# Side-chain replacements in a minibinder against an iron-dependent repressor domain protein

The target is a Bacillota protein containing an iron-dependent repressor metal-binding and dimerisation domain; the sequence used here may be just one domain of it. Its binding site combines a stretch of strands, offering backbone groups and hydrophobic side chains, with a helical face bearing aliphatic and aromatic residues.

Target sequence: MIDEKMVQKDDKGIFSLTQKGSECAKEIYEKHCFSYELLVSAGIDDKLAQKEVCKMEHDLSEESFQKLKELFKNMNAPRNR

Starting binder, 82 residues: SVDFWSPEEVADSMVYVLKEQLKKRGKTPSEKEIKRVRRKTLALAKKVARESSRKYLEFLLLVVLAREQSKAFDFFMKNHLN

The predicted pose of the binder on its target:
């Protein structure tokens, strides 16, 4: 999934994302954000939630992530109640 | 691979990200903050690299994303370097 074609150095030696890298990075970021928000919503302490996100990230397939995200959205409607 | 992106390079990149993101907000990080961010990123990168090559590459992607997006930067600082 992740390989050298996702990240590159420019002429200044600074990291940047390729188009594929940006898409992959956003998916990983969204999984981490969702997992963190879910854990904090459940009342888990901030520091512990950070650790639990890292442990759980490999268990979420894209399909499972989308289904859980949809379920969580229905429970926490954006209208704030 | 992991050998292509050494933990030292990842740590240096996160310092660059810190400077760039704070500059957008009209701020300059202190020398103490730069040293703290570099030290913590380096330690975390080494730990993750020893655990899993795949997790290490994912960590690298999050560092690079933090350069691209201010929201990803804020999340990284709070949840990975806190």
């Amino acid at each position: 999934m992740i390989d050298e074609k996702m990240v590159q150095k420019d002429d200044k030696g600074i990291f940047s994302l390729t188009q594929k890298g940006s898409e992959c990075a956003k998916e990983i970021y969204e999984k981490h954000c969702f997992s963190y928000e879910l854990l904090v919503s459940a009342g888990i302490d901030d520091k512990l939630a950070q650790k639990e996100v890292c442990k759980m990230e490999h268990d979420l397939s894209e399909e499972s992530f989308q289904k859980l995200k949809e379920l969580f959205k229905n429970m926490n409607a954006p209208r704030n109640r | 691979s992991v050998d292509f992106w050494s933990p030292e390079e990842v740590a240096d990149s996160m310092v660059y990200v810190l400077k760039e993101q704070l500059k957008k907000r009209g701020k300059t990080p202190s020398e103490k903050e730069i040293k703290r961010v570099r030290r913590k990123t380096l330690a975390l990168a080494k730990k993750v690299a020893r655990e899993s090559s795949r997790k290490y590459l994912e960590f690298l992607l999050l560092v690079v994303l933090a350069r691209e997006q201010s929201k990803a930067f804020d999340f990284f600082m709070k949840n990975h370097l806190n």

The binder's first helix meets the strands, its fourth meets the helical face, and its third spans both. All structures and binding effects here are model predictions, so experiments might show something different.

Each step makes one or more replacements in the baseline, meaning the best design so far, and compares the result with it. Replacements always refer to binder residues.

## Step 1: p.Asn79Tyr

Next to the baseline, the p.Asn79Tyr variant is predicted to bind about equally well. Asn79, in helix 4, rests against target Tyr36 and Gln50. Tyrosine also reaches target His32 and Val53 and makes a backbone hydrogen bond to Gln50. Extra contacts need not improve a design, and we keep asparagine.

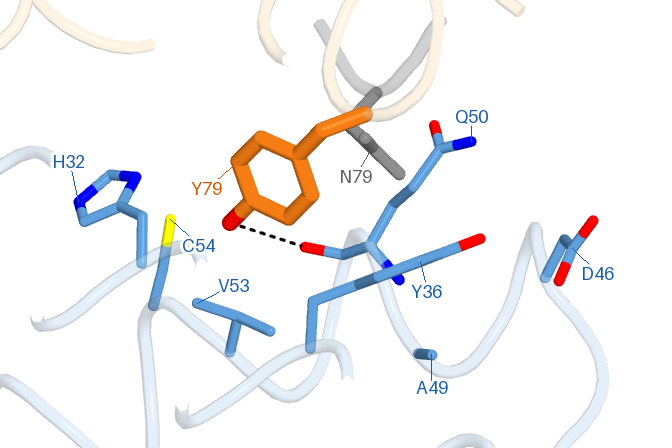
The p.Asn79Tyr replacement, with the old side chain gray, the new one orange, and target residues including His32, Tyr36, Gln50 and Val53 blue. In every panel, a dashed line is a polar contact in that particular model; the description keeps to bonds found in a majority of the models.

## Step 2: p.Val64Phe

If we introduce p.Val64Phe, we see roughly steady predicted binding. Val64, in helix 3, lies against target Phe15, Ser16 and Leu17. The ring trades target Ser16 for Val7, while binder Leu60 loses that same valine and other contacts lapse. Packing seems merely redistributed, and the baseline stays.

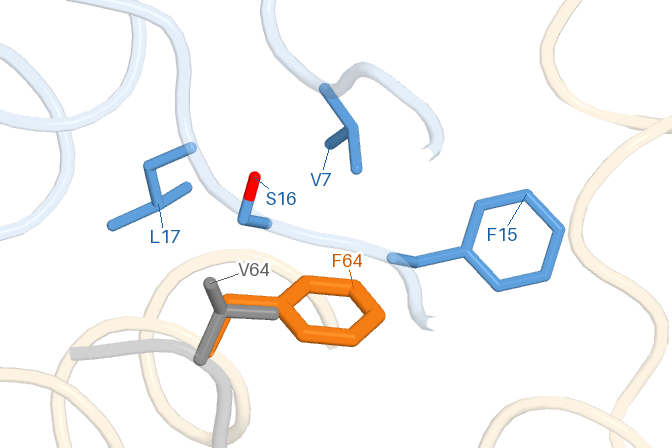
The p.Val64Phe replacement beside target Val7, Phe15, Ser16 and Leu17.

## Step 3: p.Ala72Phe

If p.Ala72Phe is made, the binder is expected to bind worse. Ala72, in helix 4, sets its methyl group against target Tyr29. The variant cannot be placed reliably, so we can only infer that a ring is too large here. Alanine stays.

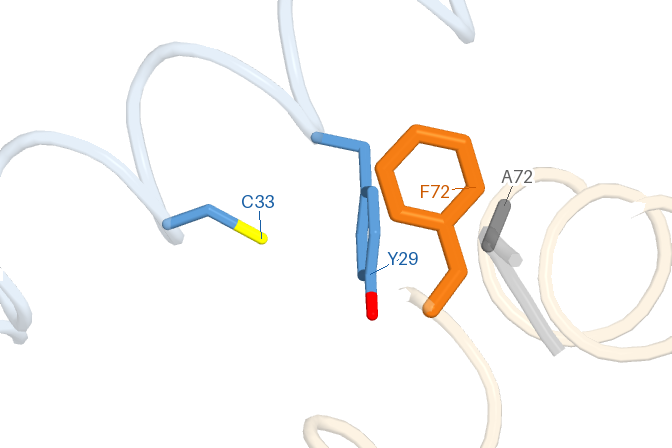
The p.Ala72Phe replacement with target Tyr29 and Cys33.

## Step 4: p.Leu61His/p.Ala72Met

What p.Leu61His/p.Ala72Met does, basically, is reduce predicted binding. Leu61, in helix 3, sits among target Ile2, Met6, Cys24 and Ala25, while binder Ala72 meets target Tyr29. The new arrangement is uncertain. A polar ring in a hydrophobic patch, a long chain replacing a methyl group, or both could be responsible, and we keep neither.

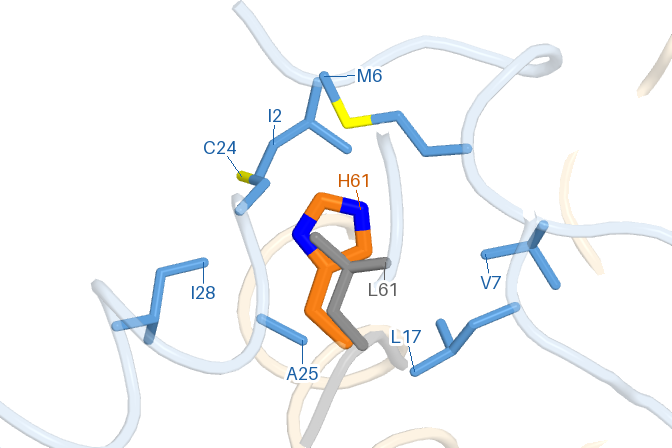
The p.Leu61His replacement, overlaid on the baseline pose, near target Ile2, Met6, Cys24 and Ala25.

## Step 5: p.Arg67Phe/p.Lys78Asp

Bearing p.Arg67Phe/p.Lys78Asp, the binder is predicted to bind less strongly. Arg67, in helix 3, touches target Ile14 and hydrogen-bonds to the backbone of target Phe15; Lys78, in helix 4, has a backbone hydrogen bond to target Gln50. No dependable complex emerges. Phenylalanine's side chain cannot replace arginine's hydrogen bond, but the charge reversal may matter too. Both replacements are dropped.

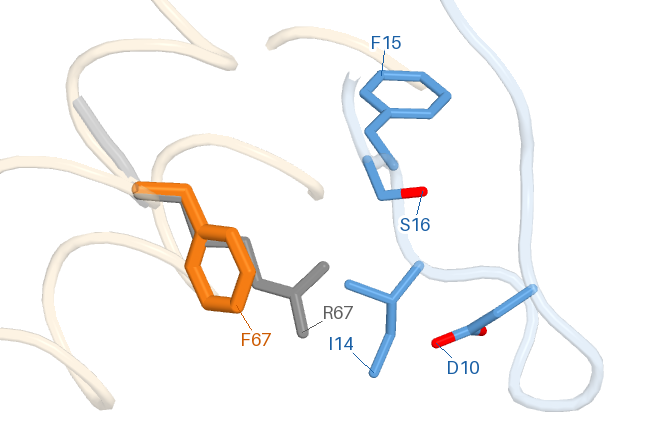
The p.Arg67Phe replacement, overlaid on the baseline pose, with target Asp10, Ile14, Phe15 and Ser16.

## Step 6: p.Arg54Trp/p.Leu62Phe

Next to the baseline, the p.Arg54Trp/p.Leu62Phe variant is modelled as binding worse. In helix 3, Arg54 only grazes target Ile2, whereas Leu62 nestles against target Ile28, Tyr29 and His32. Added bulk may disturb that fit, but the variant's position is unresolved and we cannot single out either replacement. The baseline stands.

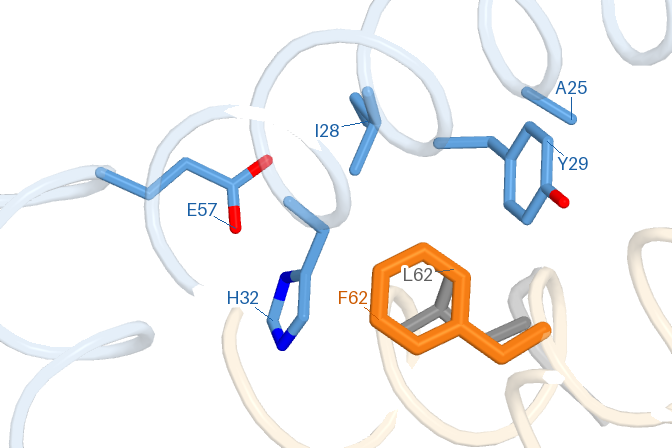
The p.Leu62Phe replacement facing target Ile28, Tyr29 and His32.

## Step 7: p.Phe4Tyr

With p.Phe4Tyr introduced, we see little change in computed binding. Phe4, in the N-terminal loop, just brushes target Glu4, and tyrosine finds no lasting partner. Some helix 3 contacts slip, but the ring itself appears to contribute little in either form. We leave the baseline alone.

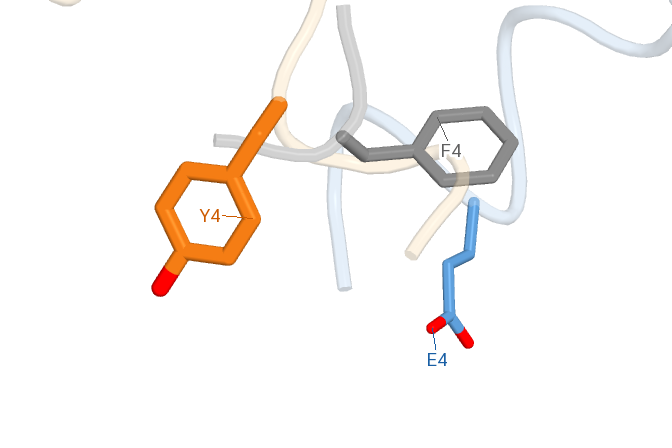
The p.Phe4Tyr replacement near target Glu4.

## Step 8: p.Leu61Trp

If we make p.Leu61Trp, the binder is predicted to bind worse. Leucine fits the hydrophobic patch around target Met6, Cys24 and Ala25, while tryptophan gives no trustworthy placement. Since both are hydrophobic, size or shape is the likely problem. Leucine stays.

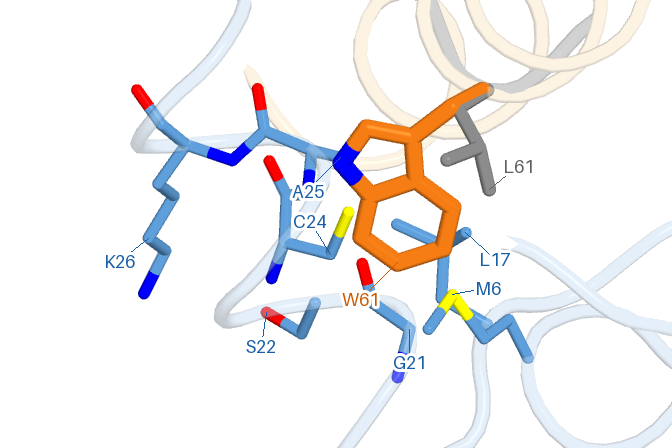
The p.Leu61Trp replacement, overlaid on the baseline pose, among target Met6, Leu17, Gly21, Cys24 and Ala25.

## Step 9: p.Glu9Trp

The effect of p.Glu9Trp is to reduce modelled binding. Binder Glu9, in helix 1, forms a salt bridge with target Lys9 and leans on target Phe15. The new contacts cannot be read with confidence, but a neutral indole cannot supply that charge pairing, and its bulk may also interfere. We retain glutamate.

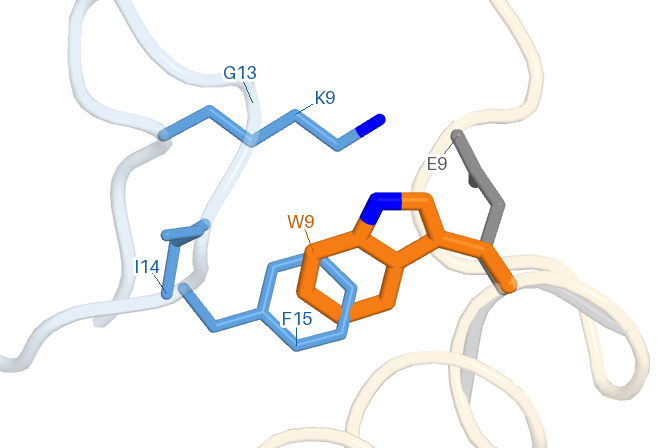
The p.Glu9Trp replacement, overlaid on the baseline pose, beside target Lys9, Gly13, Ile14 and Phe15.

## Step 10: p.Ser13Asn

Bearing p.Ser13Asn, the binder is predicted to bind far more strongly. Ser13, in helix 1, simply touches target Phe15. Asparagine keeps that contact and hydrogen-bonds to the backbone of target Gly13 and Phe15, although binder Arg67 loses its packing against target Ile14.

An amide reaches farther than serine's hydroxyl and carries separate donor and acceptor groups, which probably suits it to the exposed backbone of a strand. This variant becomes the baseline.

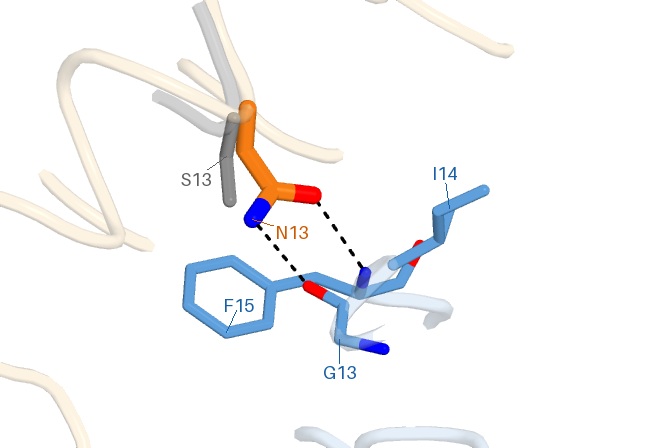
The p.Ser13Asn replacement alongside target Gly13, Ile14 and Phe15.

## Step 11: p.Glu68Asp

Next to the new baseline, the p.Glu68Asp variant is expected to bind about as well. Glu68, in helix 3, lies against target Leu17, which the shorter aspartate scarcely reaches. With the charge preserved, that packing seems dispensable. Glutamate remains.

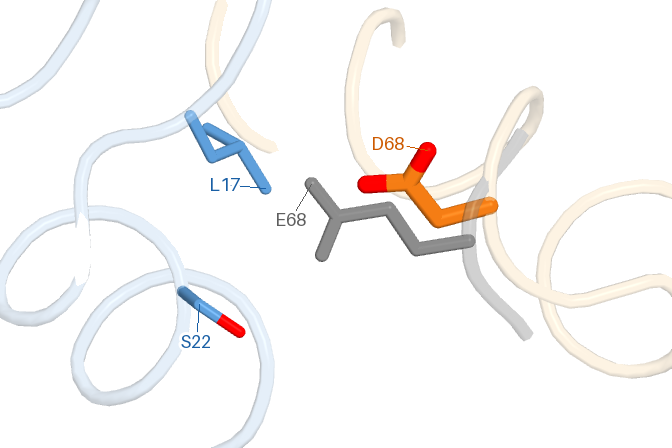
The p.Glu68Asp replacement with target Leu17 and Ser22.

## Step 12: p.Arg54Tyr/p.Glu68Leu

If we introduce p.Arg54Tyr/p.Glu68Leu, we see much looser predicted binding. Tyrosine settles on target Ile2, which arginine only skimmed, while leucine largely gives up glutamate's contact with target Leu17. Some contacts appear elsewhere, but binder Leu62 loses target His32 and binder Leu65 loses target Leu17.

Aspartate also withdrew from target Leu17 without evident cost, so altered charge or a shift of helix 3 is a likelier explanation. Neither replacement is tested alone, and neither is kept.

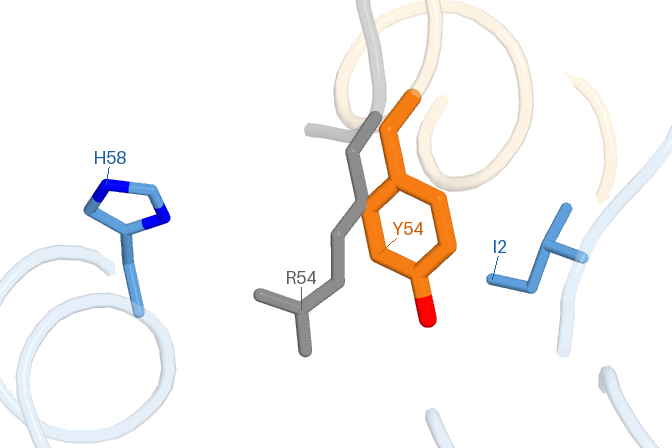
The p.Arg54Tyr replacement with target Ile2 and His58.

## Step 13: p.Trp5Phe

If p.Trp5Phe is made, the binder is predicted to bind better. In the baseline, loop residue Trp5 covers target Glu4, Val7, Gln8 and Phe15. Phenylalanine exchanges target Gln8 for Lys9 and keeps the rest, while binder Glu9 and Leu57 gain packing against target Phe15 and Glu4, respectively. The smaller ring may let its neighbours settle closer. We carry it forward.

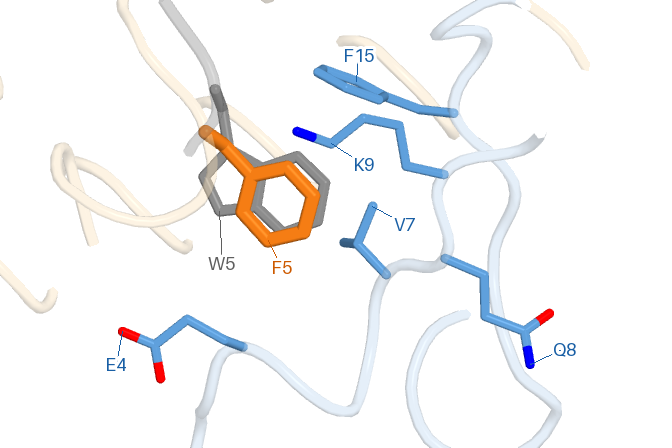
The p.Trp5Phe replacement among target Glu4, Val7, Gln8, Lys9 and Phe15.

## Step 14: p.Leu61Pro

What p.Leu61Pro does is sharply reduce predicted binding. Leu61 contacts target Met6, Cys24 and Ala25, whereas the proline variant has no well-defined bound arrangement. Proline lacks the backbone hydrogen that a helix uses for bonding, so it probably distorts helix 3 as well as removing leucine's packing. The baseline is unchanged.

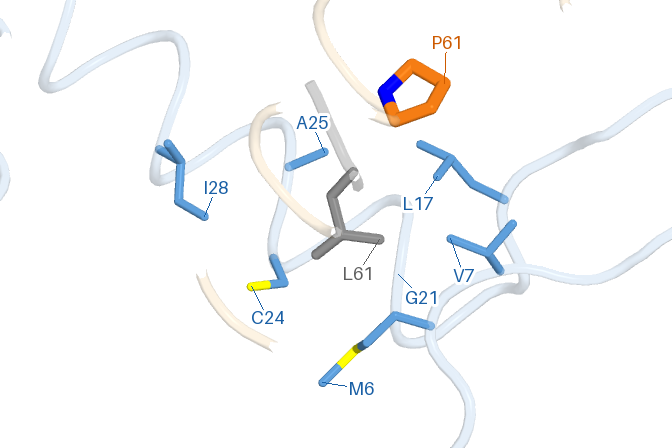
The p.Leu61Pro replacement near target Met6, Gly21, Cys24 and Ala25.

## Step 15: p.Asn13Ile/p.Arg67Glu

Carrying p.Asn13Ile/p.Arg67Glu, the binder is computed to bind less strongly. Isoleucine still touches target Phe15 but loses asparagine's hydrogen bonds to the strand. Glutamate loses arginine's bond to the same strand and hardly meets Phe15. The binder's N-terminal loop also sheds contacts, though its Glu68 gains a bond to the backbone of target Leu17. Either replacement could contribute, and both are set aside.

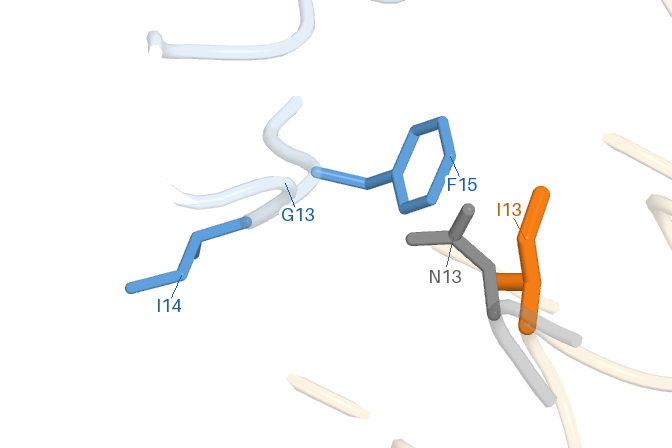
The p.Asn13Ile replacement beside target Gly13, Ile14 and Phe15.

## Step 16: p.Asn13Trp/p.Lys78Asn

Compared with the baseline, the p.Asn13Trp/p.Lys78Asn variant is predicted to bind worse. Tryptophan lies on target Ile14 and Phe15 without asparagine's backbone bonds. Binder Lys78 at this stage hydrogen-bonds to target Tyr36, forms a salt bridge with Asp46 and touches Gln50; its replacement merely grazes Gln50. Both positions lose polar partners, which plausibly explains the result, and we keep neither change.

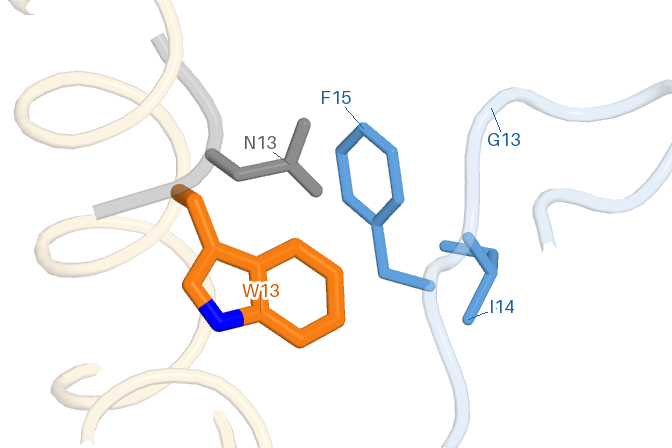
The p.Asn13Trp replacement beside target Gly13, Ile14 and Phe15.

## Step 17: p.Phe4Asp/p.Val48Tyr

If we introduce p.Phe4Asp/p.Val48Tyr, we see tighter modelled binding. Binder Phe4 now touches target Glu4 and has a backbone hydrogen bond to target Lys9; aspartate keeps only the bond. Val48, in helix 2, has no stable target contact, whereas tyrosine reaches target His58.

The new ring contact may outweigh packing lost around target Asp3 and Glu4, though aspartate could also suit the loop near a lysine. We cannot divide the credit, and both replacements join the baseline.

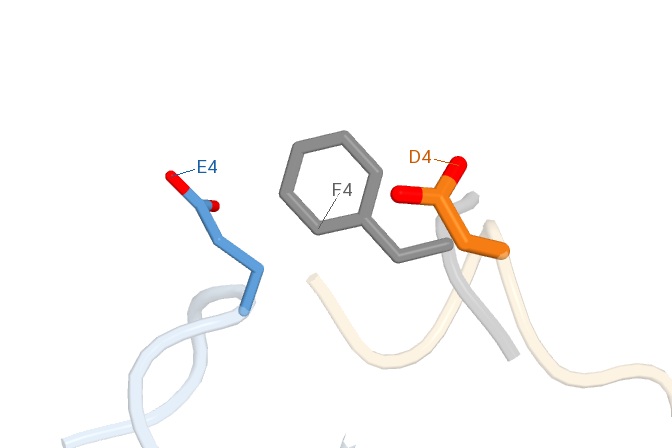
The p.Phe4Asp replacement near target Glu4.

## Step 18: p.Asn13Ile

If p.Asn13Ile is made alone, the binder is expected to bind worse. Packing against target Phe15 survives, but the bonds to the backbone of target Gly13 and Phe15 disappear. Binder Asp4 and Glu9 also lose their links to target Lys9. With the replacement isolated, we have firmer grounds to infer that the amide helps hold this region in place. Asparagine stays.

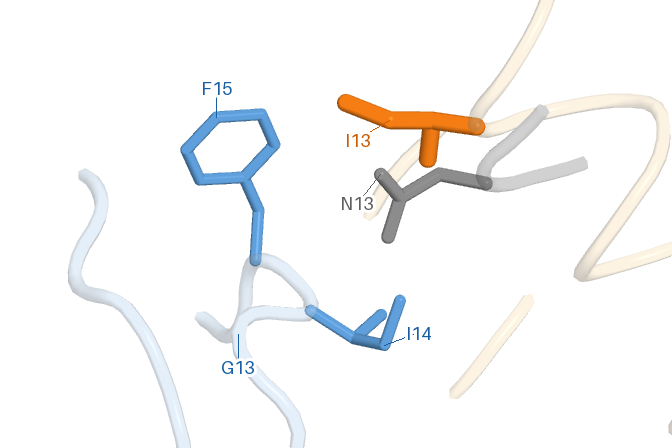
The p.Asn13Ile replacement with target Gly13, Ile14 and Phe15.

## Step 19: p.Val10Phe/p.Phe75Ile

What p.Val10Phe/p.Phe75Ile does, basically, is greatly reduce predicted binding. Position 10, in helix 1, touches target Phe15 with either side chain. Phe75, in helix 4, spans target Tyr29, His32, Cys33 and Tyr36, but isoleucine retains only Tyr29. Binder Tyr48 also leaves target His58. Losing the broad ring is the likelier cause, although added bulk at position 10 cannot be excluded. The pair is dropped.

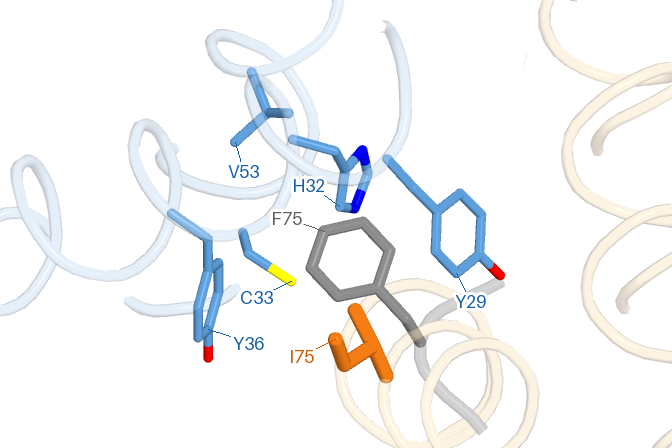
The p.Phe75Ile replacement facing target Tyr29, His32, Cys33, Tyr36 and Val53.

## The design with p.Phe4Asp/p.Trp5Phe/p.Ser13Asn/p.Val48Tyr

Best design in the series: SVDDFSPEEVADNMVYVLKEQLKKRGKTPSEKEIKRVRRKTLALAKKYARESSRKYLEFLLLVVLAREQSKAFDFFMKNHLN

It carries the replacements from steps 10, 13 and 17. It is predicted to bind far better than the starting binder, and its interface is modelled with confidence.

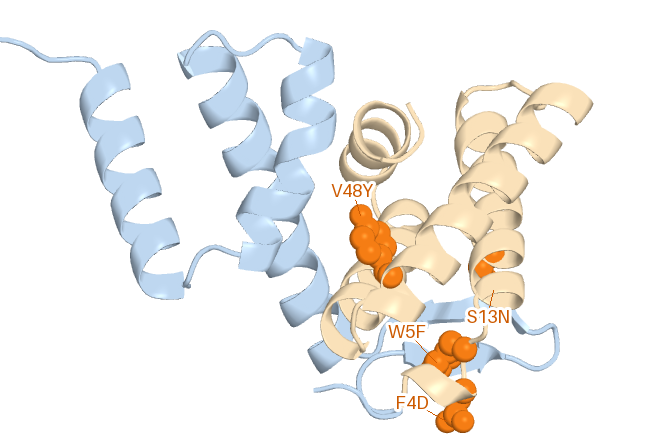
The whole final complex, with the target pale blue, the binder pale orange and side chains that differ from the start as orange spheres.

## What this target wants from a binder

At the target's strands, the predictions favor backbone hydrogen bonds surrounded by hydrophobic packing. Binder Asn13 is the clearest case: its amide engages target Gly13 and Phe15, and it outranks both serine and isoleucine. Nearby, the binder does better with phenylalanine than tryptophan at position 5, and retains Glu9 opposite target Lys9 and Arg67 at the backbone of target Phe15.

On the helical face, the predictions favor hydrophobic side chains of matching size, notably leucine at binder position 61 and a small residue at 72. Binder Leu62 and Phe75 pack broadly, and Tyr48 extends the interface to target His58, although the evidence for these comes from paired replacements. Binder positions 4, 64, 68 and 79 tolerate at least some change.

The predictions argue against tryptophan or proline at binder position 61, large rings at 9 and 72, and trading the amide at 13 for a hydrophobic group. Overall, they favor side chains that fit the local shape and satisfy polar partners over those that simply add bulk.